The target is a bacterial restriction endonuclease type IV Mrr domain-containing protein.

Target sequence: MRGDEARVVAQFSAWLQDAGWQVSTEVDFCDVVATRGGQTLYAEAKGRTTSPGLDVDTMYGQLLRRMLPQVGEDVRYAVVVPQAARTHALRVPEAIRARLNVDVYVVSDEGSVEAVTSPHV

Starting minibinder sequence: QMSISDEIVALIFDFVAYKAENEKLDKKTLKKFMKKARKLEKKAKKEGLKSVIRILKRELEELLNQ

All structures and binding outcomes described here are computed, not measured.

## Mutant 1: Leu60

The first change is leucine 60 to isoleucine, at a position in binder helix 3 that has no stable contact with the target. Predicted affinity is essentially unchanged, and the starting design is retained. Isoleucine makes no lasting contact either, which probably explains why the swap matters little.

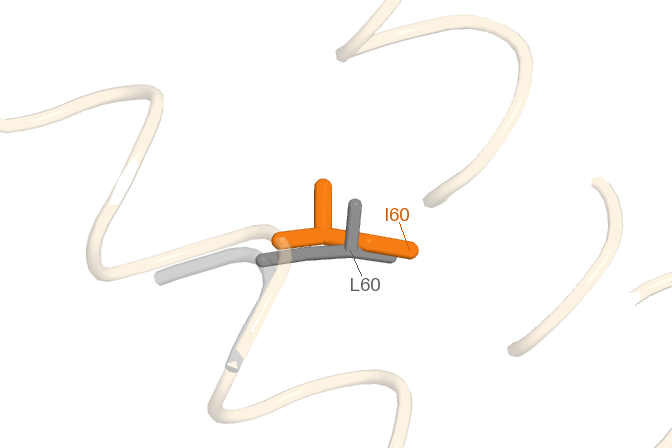
Leucine 60 to isoleucine, with the old side chain gray and the new one orange; target residues, blue in close-ups, are too distant to appear here. These views use one predicted model apiece and draw its polar contacts as dashes; some don't hold up in repeat predictions, and the text doesn't count them.

## Mutant 2: Ser51

Serine 51 to leucine alters a helix 3 residue that only grazes the target's Arg91. This mutant is predicted to bind more tightly and becomes the best design so far. Leucine rests against Arg91, suggesting that its longer, nonpolar side chain covers surface that serine can hardly reach. Elsewhere, binder Leu49 meets target Ile96, while binder Val9 and Phe13 lose contact with target Ile96 and Gln70, respectively.

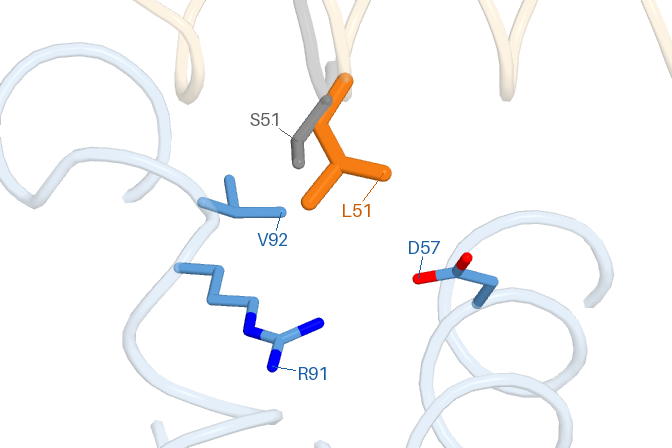
Serine 51 to leucine, with target Asp57, Arg91 and Val92.

## Mutant 3: Lys19

In helix 1, binder Lys19 forms hydrogen bonds to the backbone of target Leu64 and Arg65. With Leu51 carried forward, changing lysine 19 to arginine is predicted to be harmless, but offers no gain and is not kept. Arginine preserves those bonds and also lies against Arg65, so either positively charged donor appears to serve.

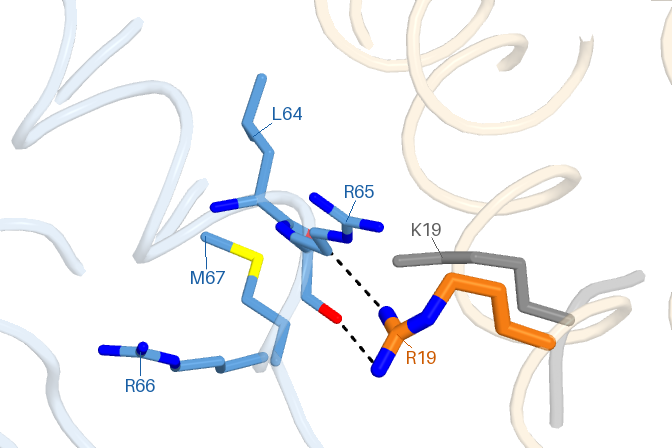
Lysine 19 to arginine, beside target Leu64, Arg65, Arg66 and Met67.

## Mutant 4: Leu49

Leucine 49 to glutamate puts a negative charge in helix 3 where leucine touches target Ile96. Predicted affinity stays about level, and leucine is retained. Glutamate merely brushes target Pro93, while binder Ser5 and Val9 gain contact with Ile96, possibly compensating.

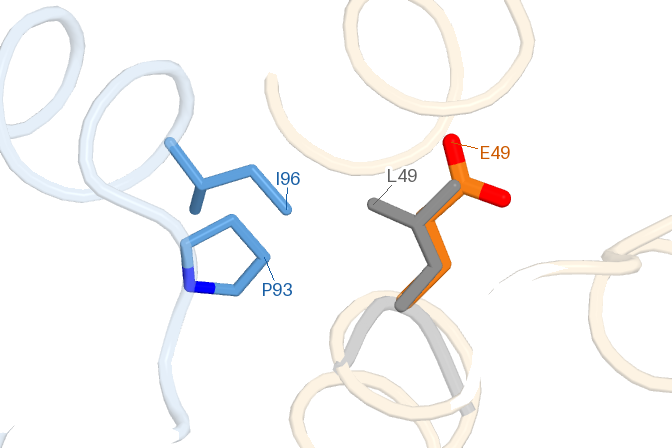
Leucine 49 to glutamate, near target Pro93 and Ile96.

## Mutant 5: Ser5

Early in helix 1, serine 5 to valine replaces a residue in glancing contact with target Ile96. The change is predicted to be helpful and joins Leu51 in the best design so far. Valine only skims target Ala95, Ile96 and Arg99, but binder Ile8 now settles against Ile96. The benefit may come from a more hydrophobic environment around that target residue.

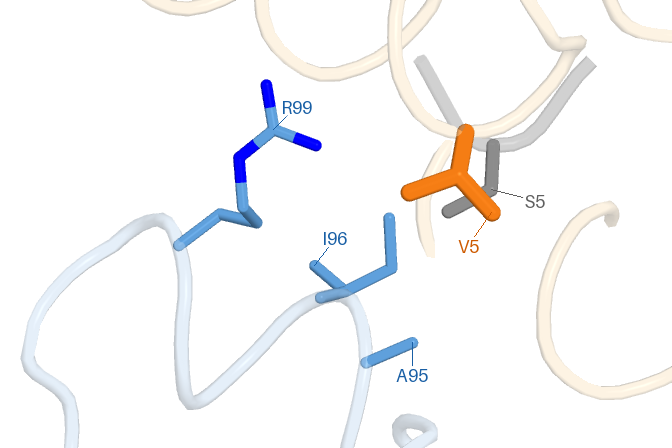
Serine 5 to valine, with target Ala95, Ile96 and Arg99.

## Mutant 6: Phe13

Phenylalanine 13 to leucine removes a helix 1 aromatic ring that lies against target Leu100. The mutant is predicted to bind about as tightly as the best design so far and is set aside. Leucine still reaches Leu100 and also meets target Val71, suggesting that this hydrophobic contact does not require a ring.

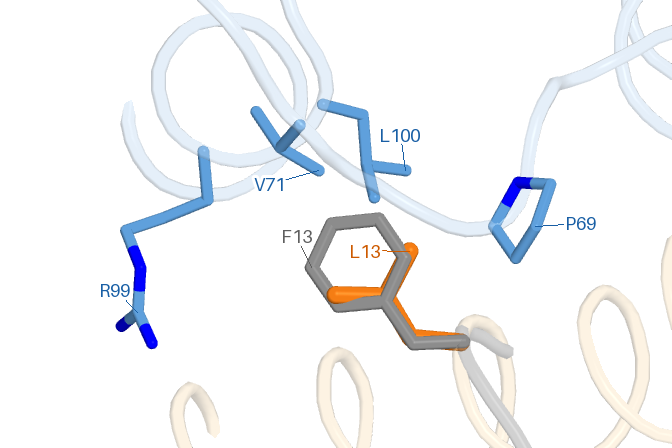
Phenylalanine 13 to leucine, among target Pro69, Val71, Arg99 and Leu100.

## Mutant 7: Phe13

Phenylalanine 13 to tryptophan enlarges the same side chain next to target Leu100. The predicted effect is neutral, so phenylalanine stays. Tryptophan contacts target Met67, Gln70 and Leu100 and forms a hydrogen bond to the Arg99 backbone. The contacts do not explain why these additions bring no benefit.

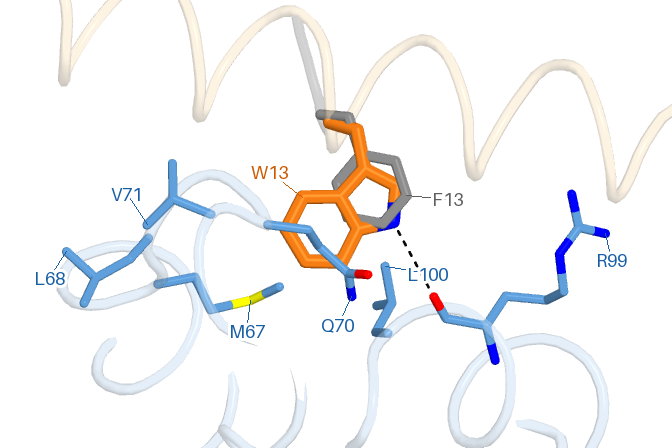
Phenylalanine 13 to tryptophan, with target residues including Met67, Gln70, Arg99 and Leu100.

## Mutant 8: Glu59

Binder Glu59, in helix 3, sits against target Gly61 and forms a salt bridge with target Arg65. Changing glutamate 59 to tyrosine leaves predicted affinity much the same, and the change is not adopted. Tyrosine lies along target Leu64 and Arg65, where its broad ring may make up for the lost charge pair. Binder Lys19 loses its hydrogen bond to Leu64.

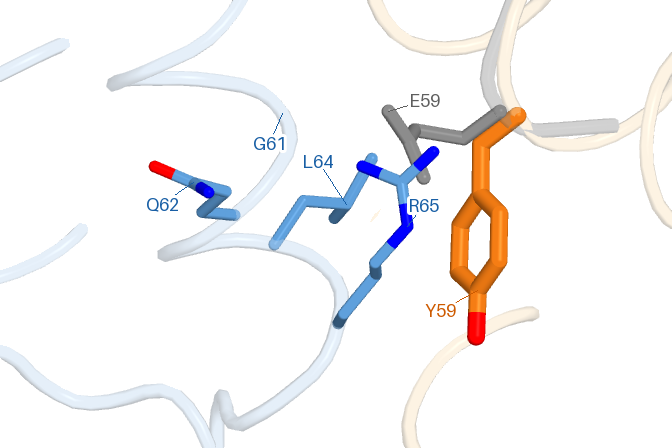
Glutamate 59 to tyrosine, facing target Gly61, Gln62, Leu64 and Arg65.

## Mutant 9: Val16

Valine 16 to isoleucine lengthens a helix 1 side chain that nestles against the target loop at Met67, Leu68 and Pro69. No appreciable difference in binding is predicted, and valine remains. Isoleucine touches the same residues, so its extra carbon apparently fits without adding much.

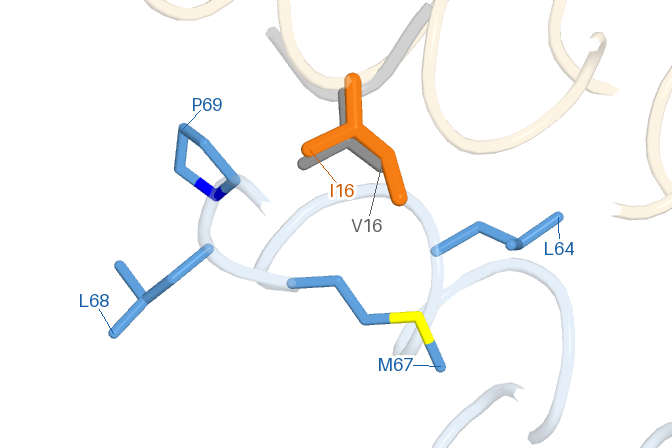
Valine 16 to isoleucine, with target Leu64, Met67, Leu68 and Pro69.

## Mutant 10: Ile12

Isoleucine 12 to glycine removes a helix 1 side chain that contacts target Leu100. Predicted affinity is much lower, and the mutant is discarded. Glycine has no persistent contact with the target. The loss of hydrophobic packing is a likely cause, and glycine's flexibility may also destabilize the helix.

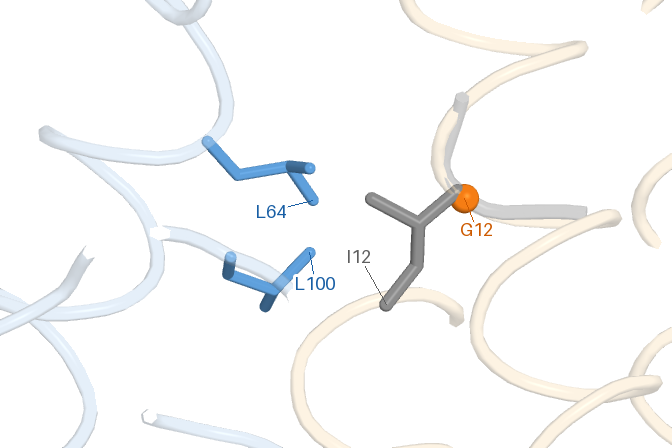
Isoleucine 12 to glycine, near target Leu64 and Leu100.

## Mutant 11: Ala17

Alanine 17 to leucine adds bulk at a helix 1 position just within reach of target Pro69. This is predicted to be harmless without being helpful, so alanine is kept. Leucine makes fuller contact with Pro69, which may add little because binder Val16 and Ala20 already touch that proline.

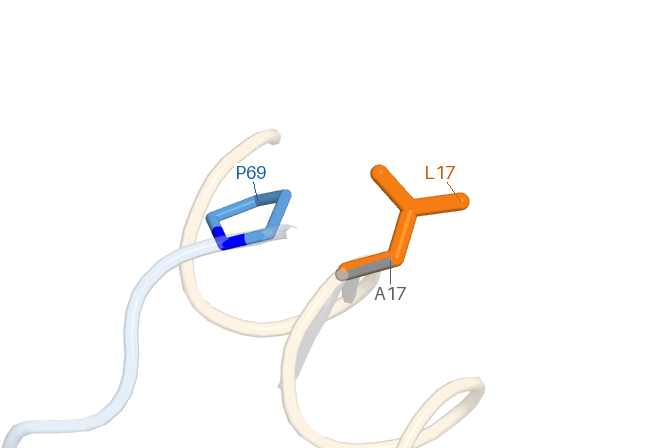
Alanine 17 to leucine, beside target Pro69.

## Mutant 12: Ile55

In helix 3, binder Ile55 rests on target Asp57 and Tyr60. With the change of isoleucine 55 to arginine, the design is predicted to bind far more weakly, and isoleucine is retained. Arginine keeps both contacts and even forms a salt bridge with Asp57. The cost of fitting a long, charged side chain into a partly nonpolar site plausibly outweighs that pairing.

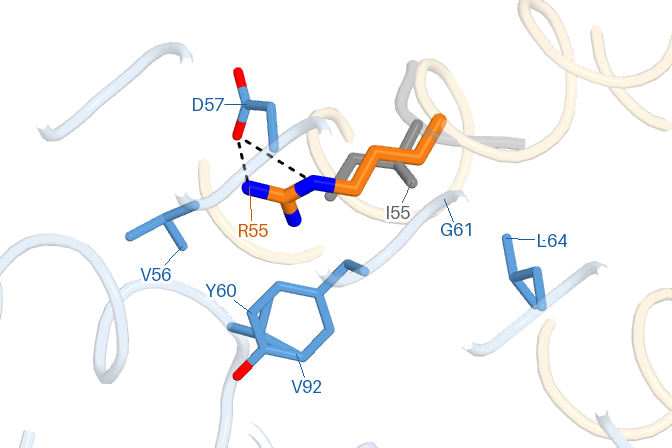
Isoleucine 55 to arginine, with target residues including Asp57, Tyr60, Leu64 and Val92.

## Mutant 13: Leu49

Leucine 49 to arginine places a positive charge at the helix 3 position that contacts target Ile96. Predicted affinity hardly moves, and the change is not carried forward. Arginine touches target Pro93 and Ile96 only lightly. Since either charge is tolerated here, the position is probably peripheral.

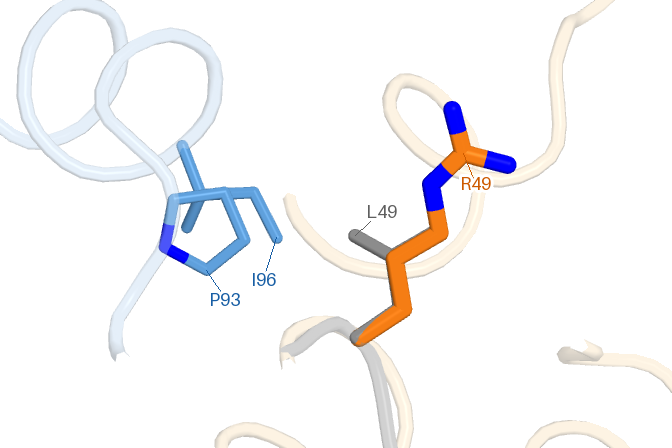
Leucine 49 to arginine, near target Pro93 and Ile96.

## Mutant 14: Leu51

Leucine 51 to glycine takes away the helix 3 side chain lying against target Arg91. The change is predicted to be very harmful and is rejected. The mutant cannot be placed reliably on the target, so its contacts are unknown. Lost packing and a less stable helix would both fit the predicted advantage of leucine over serine and glycine.

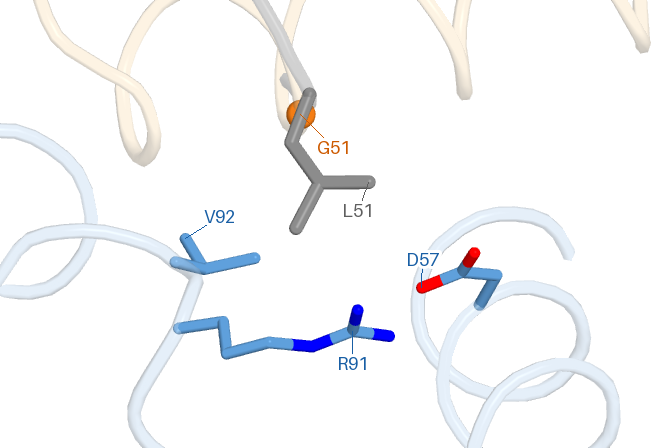
Leucine 51 to glycine, overlaid on the earlier design's pose, with target Asp57, Arg91 and Val92.

## Mutant 15: Glu59

Glutamate 59 to leucine replaces the helix 3 residue that touches target Gly61 and pairs with target Arg65. Predicted affinity is far lower, so glutamate stays. Leucine contacts Arg65 without a salt bridge, and binder Lys19 loses its bond to the target's Leu64 backbone. Tyrosine incurs both losses harmlessly, so they cannot be the whole explanation. Leucine may lack the compensation that an aromatic ring offers against arginine.

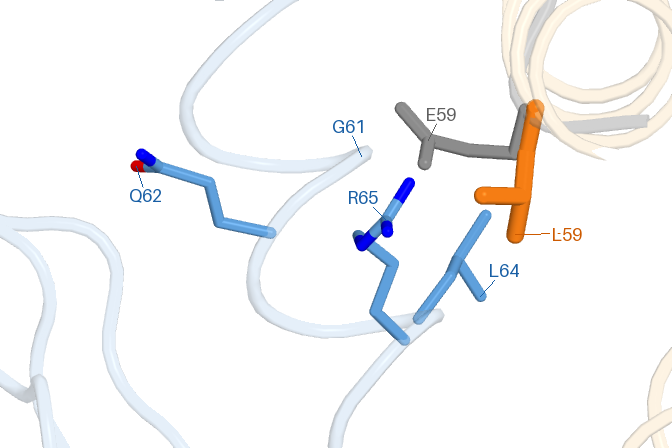
Glutamate 59 to leucine, facing target Gly61, Gln62, Leu64 and Arg65.

## Mutant 16: Ile55

Isoleucine 55 to asparagine puts a small polar group at the helix 3 contact with target Asp57 and Tyr60. This mutant is predicted to bind much more weakly and is dropped. Asparagine touches target Tyr60 and Gly61 and hydrogen-bonds to the Gly61 backbone, while binder Leu51 loses contact with target Arg91. As with arginine, a new polar interaction seems a poor substitute for isoleucine's hydrophobic fit.

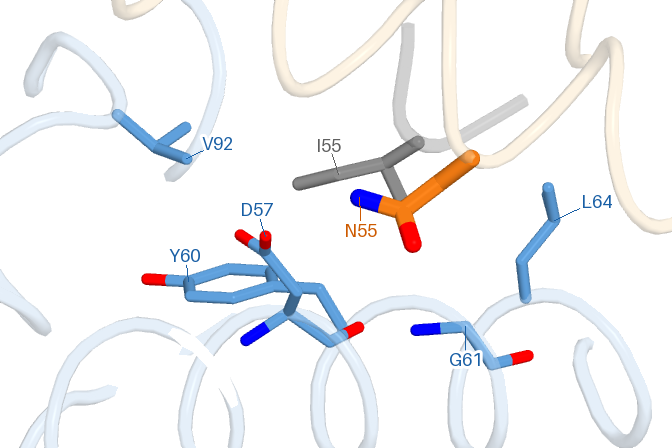
Isoleucine 55 to asparagine, among target Asp57, Tyr60, Gly61, Leu64 and Val92.

## Final design and target preferences

The best design overall combines serine 51 to leucine with serine 5 to valine. Its predicted affinity is much higher than that of the starting design, and its interface is modelled with confidence.

Final sequence: QMSIVDEIVALIFDFVAYKAENEKLDKKTLKKFMKKARKLEKKAKKEGLKLVIRILKRELEELLNQ

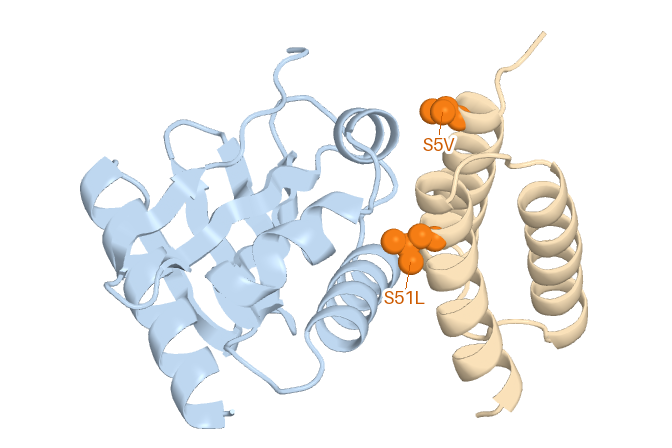
The final complex, with the target pale blue, the binder pale orange and the changed side chains, Val5 and Leu51, as orange spheres.

The predictions favor hydrophobic side chains at binder positions 12, 51 and 55: isoleucine against target Leu100, leucine against target Arg91, and isoleucine against target Asp57 and Tyr60. They also favor valine over serine at position 5, near target Ile96. At position 59, facing target Arg65, either glutamate or tyrosine serves.

Around these, the modelled interface accepts phenylalanine, leucine or tryptophan at binder position 13, valine or isoleucine at 16, and lysine or arginine at 19, while position 49 tolerates either charge. Salt bridges from binder Asp6 to target Arg99 and from binder Glu62 to target Arg65 are present, though their importance is untested.

The predictions argue against glycine at binder positions 12 and 51, leucine at 59, and arginine or asparagine at 55, even when the polar replacement gains a salt bridge or hydrogen bond.